# Tuning a nanobody against a Cytophagia sorting domain protein

The target was a secretion system C-terminal sorting domain-containing protein from Cytophagia.

Target sequence: MFAAFSVSAQTQALANRTSTDPNEKLKVEIFPNPTSDFLNIDLSNLNLKKPQLEIRSIIGTKMAVNVEDNGPKKYKVDVQSFPRGYYLVLVRDDRSKFQQTVRFSKK

Starting nanobody, numbered sequentially rather than by an antibody scheme: QVQLVESGGGLVQAGGSLRLSCAASGFTVSRNVMYWYRQAPGKEREWVAAIFNFDDSTEYADSVKGRFTISRDNAKNTVYLQMNSLKPEDTAVYYCYVILSGDYWGQGTQVTVSA

Predicted complex (target, then binder):
């Protein structure tokens, strides 16, 4: 459906911005993916005020986790005990009305 | 506000098919992971299927794999569950579910599969 709007030099500059929705530019970064021991969650590219983090199994079950601060707006999550499979990172900030869900693979 | 409305349930003979719908409002289906769950009489609510926003992949409980298909229509903001080769064991209330700022469930739609 969404065709590229790259018809002119100005259109190419807009296409380099990669966004058809302002919320797409504000992406939660997670790594490594897949992971075996720890997942890093980087929110530093986001202008969040009071972010809340939650890890859920792929079917939506809350996972008990120890979330460690790893720098400004950066977090490290111990997933060593997680069974092999897919999981979800949910990031919410009611103050900025932000919500995004991303998937990672535990190997 | 956030609302999930299931429909399409009913009584069907074993081997038959049904298509459930979950009409969503207050959020965008295509930007979220959407789930179907079910609850059989006397049992806990159990996961059935999921469709993921980030790569359009789907996952199914082993008990329904190959028989059920989850899909969505982004223009209608609606999620579907196509249920084929139904068995009496599939008898349950089927719920649409999404995780946003909290857990949101529909009211459910009854599916009854007669022998």
């Amino acid at each position: 459906m969404f065709a590229a709007f790259s018809v002119s030099a100005q259109t190419q500059a807009l296409a380099n911005r990669t966004s058809t929705d302002p919320n797409e530019k504000l992406k939660v970064e997670i790594f490594p993916n897949p992971t075996s021991d720890f997942l890093n969650i980087d929110l530093s590219n986001l202008n969040l005020k009071k972010p809340q983090l939650e890890i859920r199994s792929i079917i939506g079950t809350k996972m008990a986790v120890n979330v460690e601060d790893n720098g400004p707006k950066k977090y490290k999550v111990d997933v060593q005990s997680f069974p092999r499979g897919y999981y979800l990172v949910l990031v919410r900030d009611d103050r900025s009305k932000f919500q995004q869900t991303v998937r990672f693979s535990k190997k | 506000q956030v609302q999930l409305v299931e429909s399409g349930g009913g009584l069907v003979q074993a081997g038959g098919s049904l298509r459930l719908s979950c009409a969503a409002s207050g959020f965008t289906v295509s930007r979220n992971v959407m789930y179907w769950y079910r609850q059989a009489p006397g049992k806990e609510r159990e996961w059935v299927a999921a469709i993921f926003n980030f790569d359009d992949s789907t996952e199914y409980a082993d008990s329904v794999k190959g028989r059920f298909t989850i899909s969505r229509d982004n223009a209608k903001n609606t999620v579907y569950l196509q249920m084929n080769s139904l068995k009496p064991e599939d008898t349950a209330v089927y719920y649409c579910y999404v995780i946003l700022s909290g857990d949101y469930w529909g009211q459910g739609t009854q599916v009854t599969v007669s022998a």

All structures and binding outcomes here are computer predictions, not measurements.

## CDR1 and CDR2

The first variant combined Y35P and N53R. Binder Y35, in CDR1, lay against target I58 and I59 and hydrogen-bonded to the I58 backbone, while N53 in CDR2 only grazed target T101. The predicted effect on affinity was strongly detrimental, and no reliable bound structure emerged. Proline may have both removed the tyrosine contacts and distorted the binder's backbone, but the two substitutions could not be judged separately.

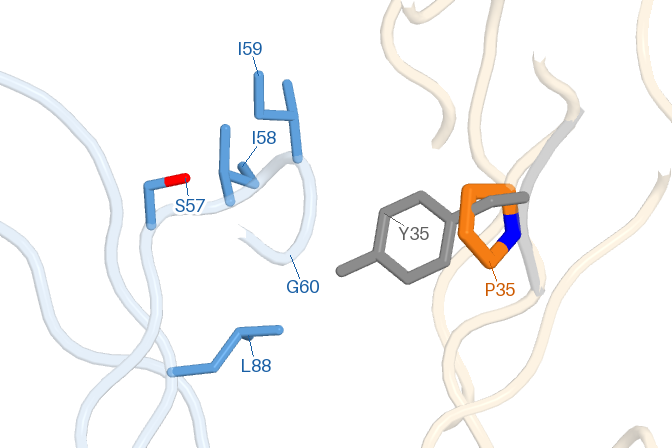
Y35P laid onto the parent pose near target I58, I59 and G60, with the old side chain gray, the new one orange and target residues blue. These views use one predicted model apiece and draw its polar contacts as dashes; the text follows the consensus of the predictions, so the two can differ.

Y35S on its own replaced the same tyrosine beside target I58 and I59. Weaker binding was computed, and the binder's placement was uncertain. Serine kept a hydroxyl, but was probably too short to reach the target backbone or cover the isoleucines.

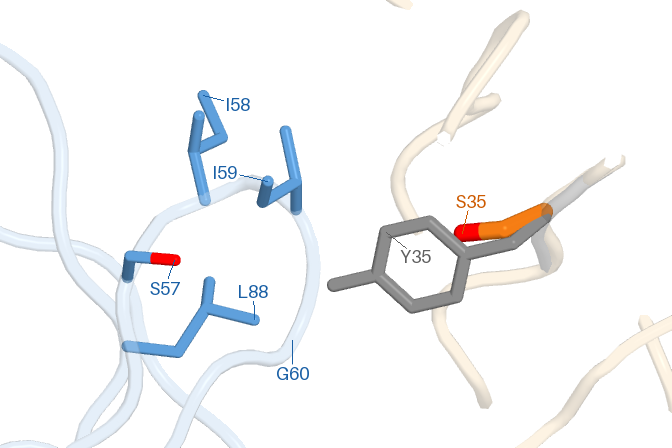
Y35S laid onto the parent pose beside target I58, I59 and G60.

V33L lengthened a CDR1 side chain that rested on target L88. With it in place, the binder was predicted to outbind the parent sequence, so this variant became the new parent. L33 reached target L90 and T101, suggesting that leucine covered this largely nonpolar strand surface more fully. The binder's R31 backbone gained a hydrogen bond to target Q99, its F54 traded target V102 for T101, and its Y35 stopped packing against target I58.

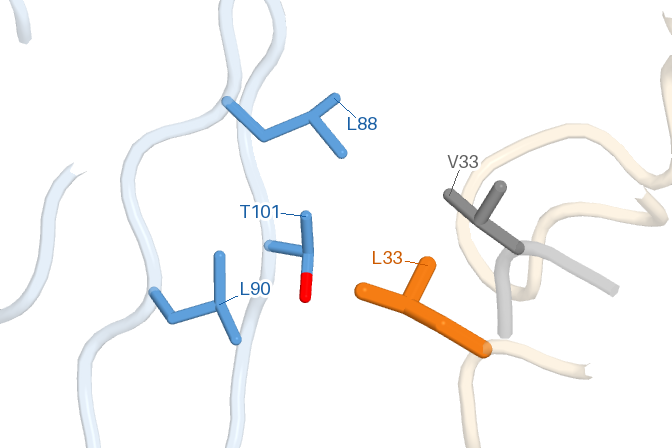
V33L with target L88, L90 and T101.

F54L changed the CDR2 ring that lay across target L88, T101 and R103. With this substitution, the binder was expected to bind far worse, and the complex could not be modelled with confidence. Hydrophobicity alone was apparently insufficient: a broad, flat ring may span those target side chains in a way leucine cannot.

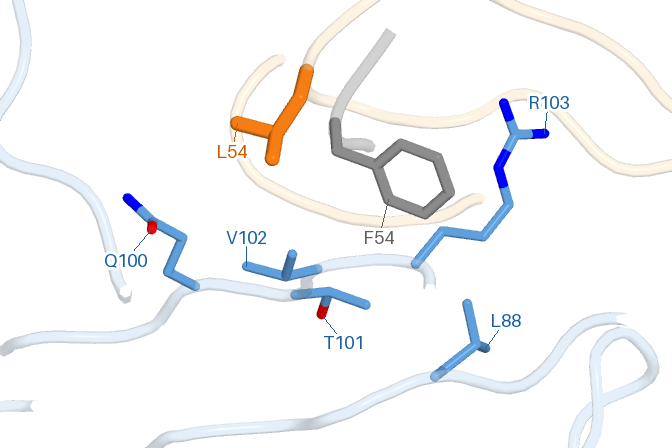
F54L with target L88, T101 and R103.

R31N altered the CDR1 residue whose backbone bonded to target Q99. The predicted outcome for target engagement was a large loss, with no dependable binding geometry. A backbone contact did not readily explain this. The arginine had formed a salt bridge with target D21 in the starting design, so its charge may have mattered.

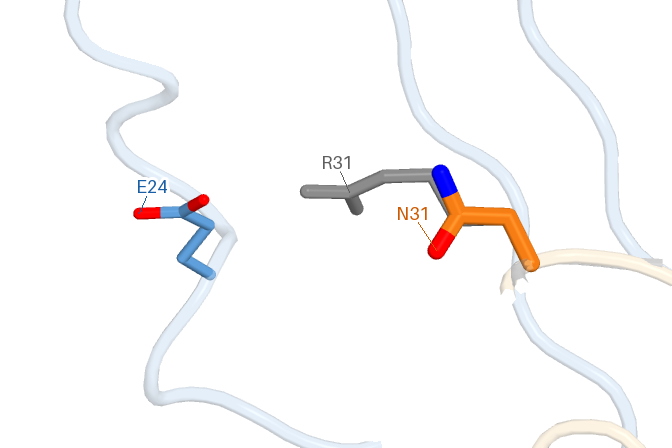
R31N laid onto the parent pose near target E24.

Y35D put an acid in place of the tyrosine, which now contacted target I59 and G60 and still bonded to the I58 backbone. The expected effect on affinity was severely detrimental, and the bound arrangement was unresolved. A short carboxylate would probably be costly to bury among nonpolar side chains and backbone carbonyls.

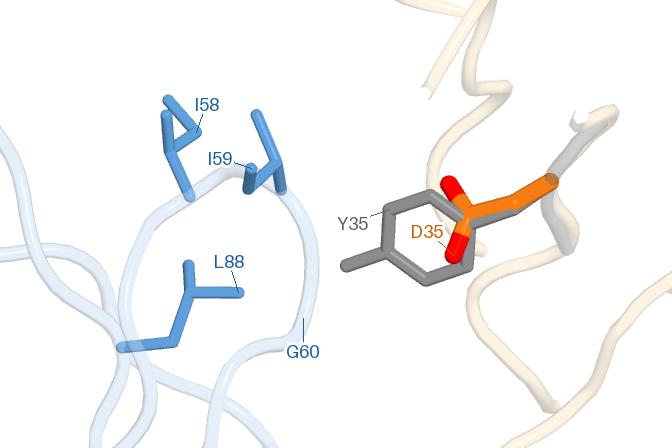
Y35D laid onto the parent pose beside target I58, I59 and G60.

L33A trimmed the leucine that touched target L90 and T101. Much weaker binding was computed, without a trustworthy placement of the binder. A lone methyl group likely left that surface poorly covered.

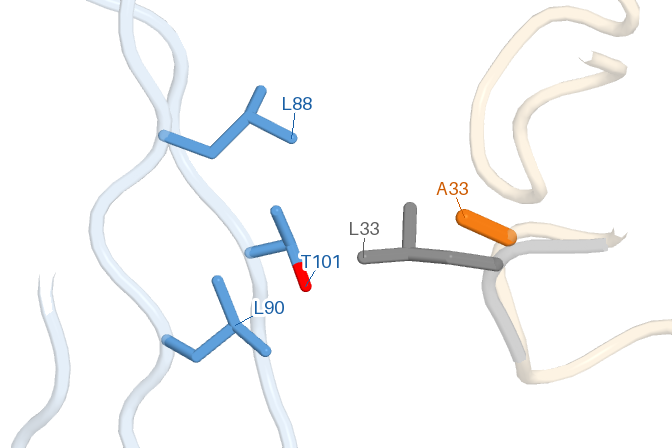
L33A laid onto the parent pose with target L88, L90 and T101.

N53H changed a CDR2 residue that only brushed target Q99 and T101. The modelled binder outperformed the parent sequence, and H53 was carried forward with L33. Histidine itself made only marginal contact with target T101, but the binder shifted, and its L33 exchanged target T101 for L88. The benefit may have come from that repositioning, since the histidine's own contacts did not account for it.

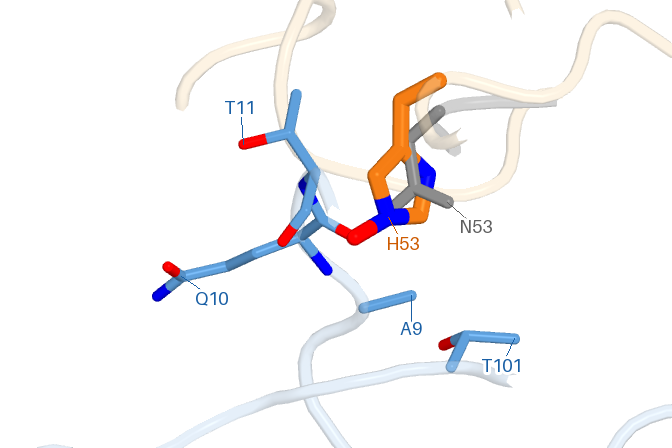
N53H near target A9, Q10, T11 and T101, with the old binder laid onto the new pose.

## CDR3 and the neighbouring CDR1 and CDR2 positions

L100G and S101R were made together in CDR3. Binder L100 had no consistent target contact, and S101 skimmed target R92. With both made, the binder was expected to bind better, and both joined the parent sequence. The G100 backbone hydrogen-bonded to target R92, and R101 formed a salt bridge with target D94. These gains plausibly outweighed placing R101 near the like charge of target R92 and losing the bond from binder Y97 to target R56. Neither substitution could be credited alone.

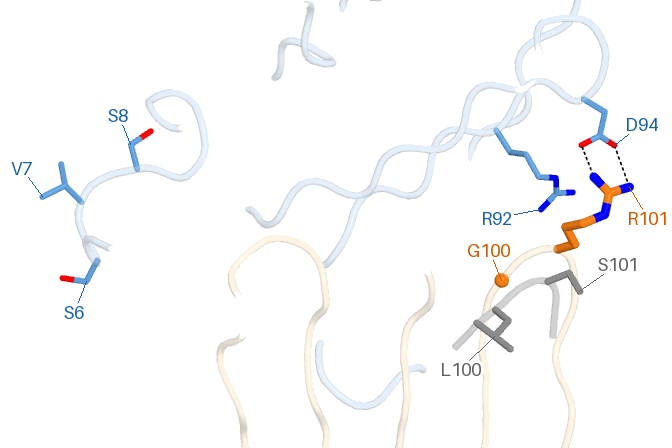
L100G and S101R with target R92 and D94.

The next variant paired L33G with D55N. Binder L33 sat against target L88 and L90, and D55 in CDR2 formed a salt bridge with target R103. The computed outcome was a large loss of engagement, leaving no credible bound model. Glycine removed the packing side chain and asparagine removed the charge, so either or both could have been responsible.

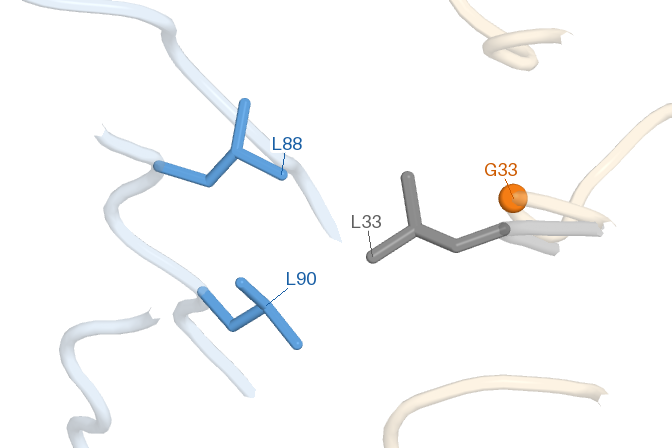
L33G laid onto the parent pose with target L88 and L90.

L33V and I99Y restored the original valine in CDR1 and enlarged a CDR3 side chain. Beforehand, L33 touched target L88 and L90, and I99 touched target R56 and G60. The predicted effect on affinity was beneficial, and the pair was kept.

Y99 covered target R56, G60 and L90, while V33 only grazed target L88 and T101. Binder F52 gained contact with target L88, and Y97 recovered its hydrogen bond to target R56. Leucine had been preferred at position 33 alongside I99, so the positions may be coupled: once tyrosine took over target L90, a smaller neighbour may have been enough.

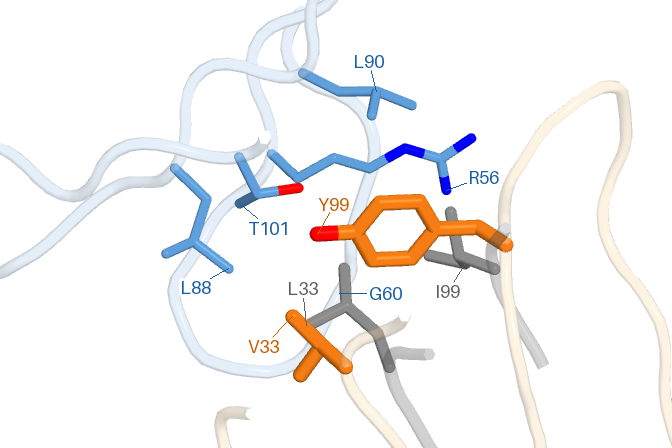
I99Y and L33V with target R56, G60, L88, L90 and T101.

Y99I and G100L returned both CDR3 positions to their starting residues. Y99 had rested on target R56, G60 and L90, and G100 had lightly touched target E54, L90 and R92. Far weaker binding was computed. Yet I99 reached the same target residues, and the L100 backbone bonded to target R92, although binder R31 lost its bond to target Q99. The contacts explained little here; isoleucine may have filled the site less well, or leucine may have restricted a loop shape that glycine allowed.

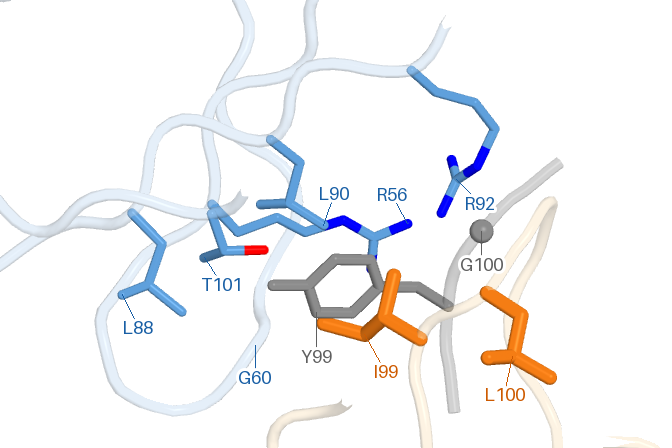
Y99I and G100L with target R56, G60, L90 and R92.

V33I added one carbon to the valine that lay just within reach of target L88 and T101. With it in place, the binder was predicted to fall far short of the parent sequence. I33 did pack against target L88, so lost contact was not the explanation. With Y99 present, a larger beta-branched residue may have crowded the interface.

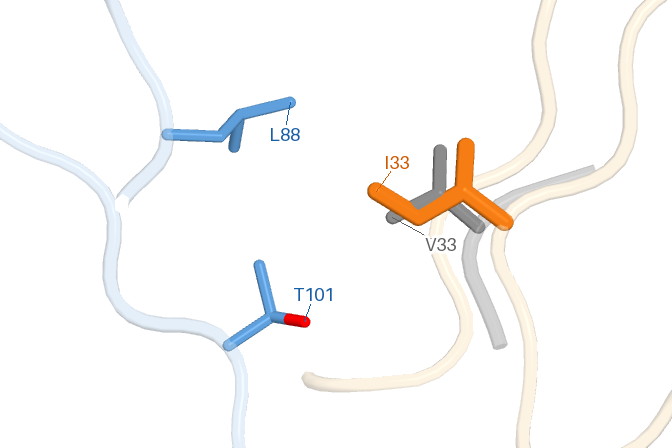
V33I with target L88 and T101.

Y35F and F54S changed two aromatic residues. Binder Y35 lay along target I58, I59 and G60, bonding to the backbones of I58 and G60, while F54 covered target L88, T101 and R103. With these substitutions, the binder was expected to bind much worse, and it could not be placed reliably. Losing the ring at 54 could have been enough, judging from F54L, so the value of the Y35 hydroxyl remained unknown.

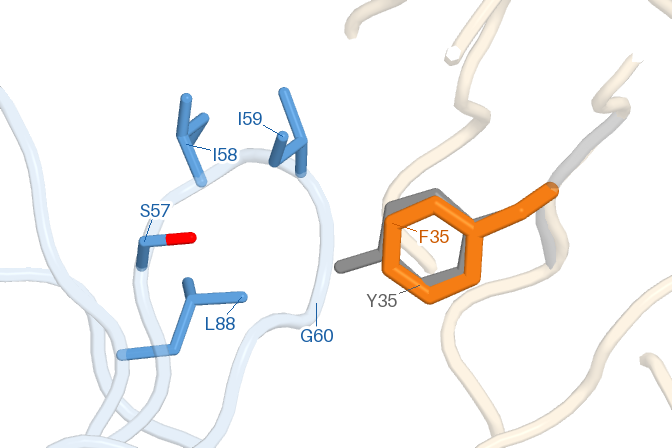
Y35F laid onto the parent pose beside target I58, I59 and G60.

## CDR3 positions 99 and 101

Y99H and R101T replaced the tyrosine on target R56, G60 and L90 and the arginine that lay against target R92 and paired with D94. The modelled outcome for engagement was a large loss. H99 retained the tyrosine's partners, but the new threonine only brushed target R92 and Q99. The missing salt bridge was a plausible cause, though the smaller, more polar ring may also have contributed.

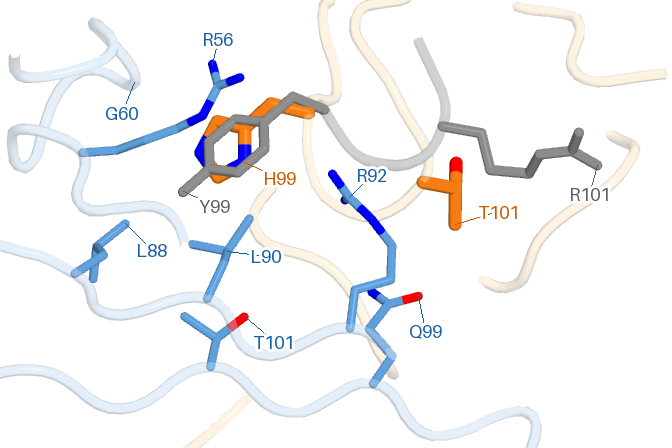
Y99H and R101T with target R56, G60, L90, R92 and Q99.

Y99V and R101G removed the same ring from target R56, G60 and L90 and the same arginine from target R92 and D94. The predicted effect on affinity was detrimental. V99 kept target R56 and L90 but not G60, and G101 scarcely reached target R92. Reduced packing and the lost salt bridge probably mattered, but the contacts did not explain why this pair cost less than the previous one.

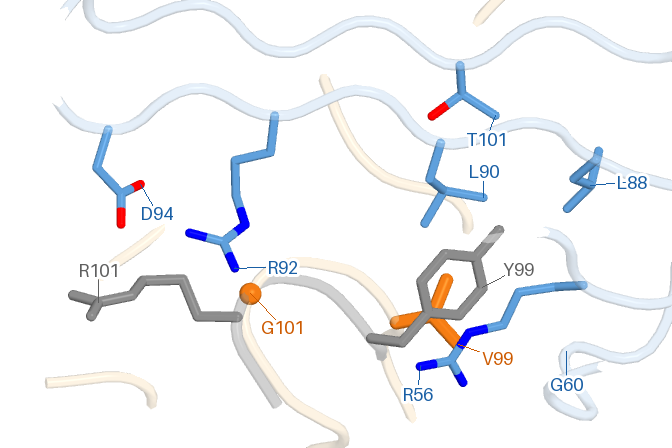
Y99V and R101G with target R56, G60, L90, R92 and D94.

## The whole interface

The best design carried N53H, I99Y, L100G and S101R, with position 33 back at valine. It was predicted to bind far better than the starting nanobody, through a confidently modelled interface.

Final sequence: QVQLVESGGGLVQAGGSLRLSCAASGFTVSRNVMYWYRQAPGKEREWVAAIFHFDDSTEYADSVKGRFTISRDNAKNTVYLQMNSLKPEDTAVYYCYVYGRGDYWGQGTQVTVSA

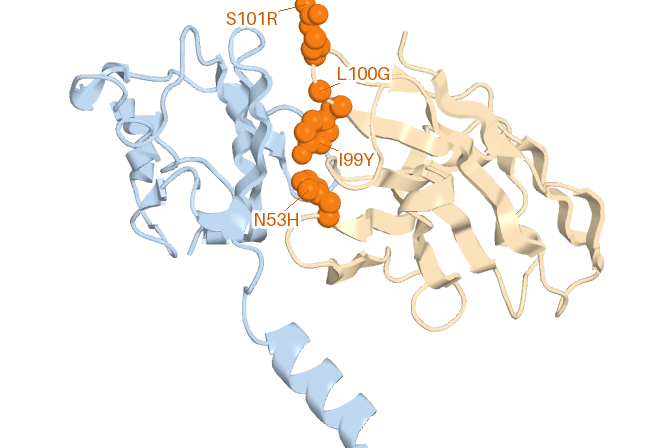
The final complex, with the target pale blue, the binder pale orange and side chains that differ from the start as orange spheres.

The predictions favored aromatic coverage of the target's I58 to G60 loop and the adjoining strands. Binder Y35 and framework Y37 hydrogen-bonded to that loop's backbone, while W47 and F52 covered its isoleucines. Binder F54 spanned target L88, T101 and R103, and Y99 spanned target R56, G60 and L90.

Around this core, the favored design offered complementary polar groups: binder D55 and S57 for target R103, binder Y97 and D103 for target R56, and binder R101, next to a glycine, for target D94. Binder N32 and the R31 backbone bonded to target Q99. Several of these positions were never varied alone, so their roles rested on modelled contacts.

The predictions also favored arginine at 31, histidine at 53 and an aliphatic residue at 33 matched to position 99: leucine with isoleucine, or valine with tyrosine. They argued against giving up the rings at 35 or 54, shrinking 33 below valine, combining I33 with Y99, or replacing Y99 and R101 together with smaller residues.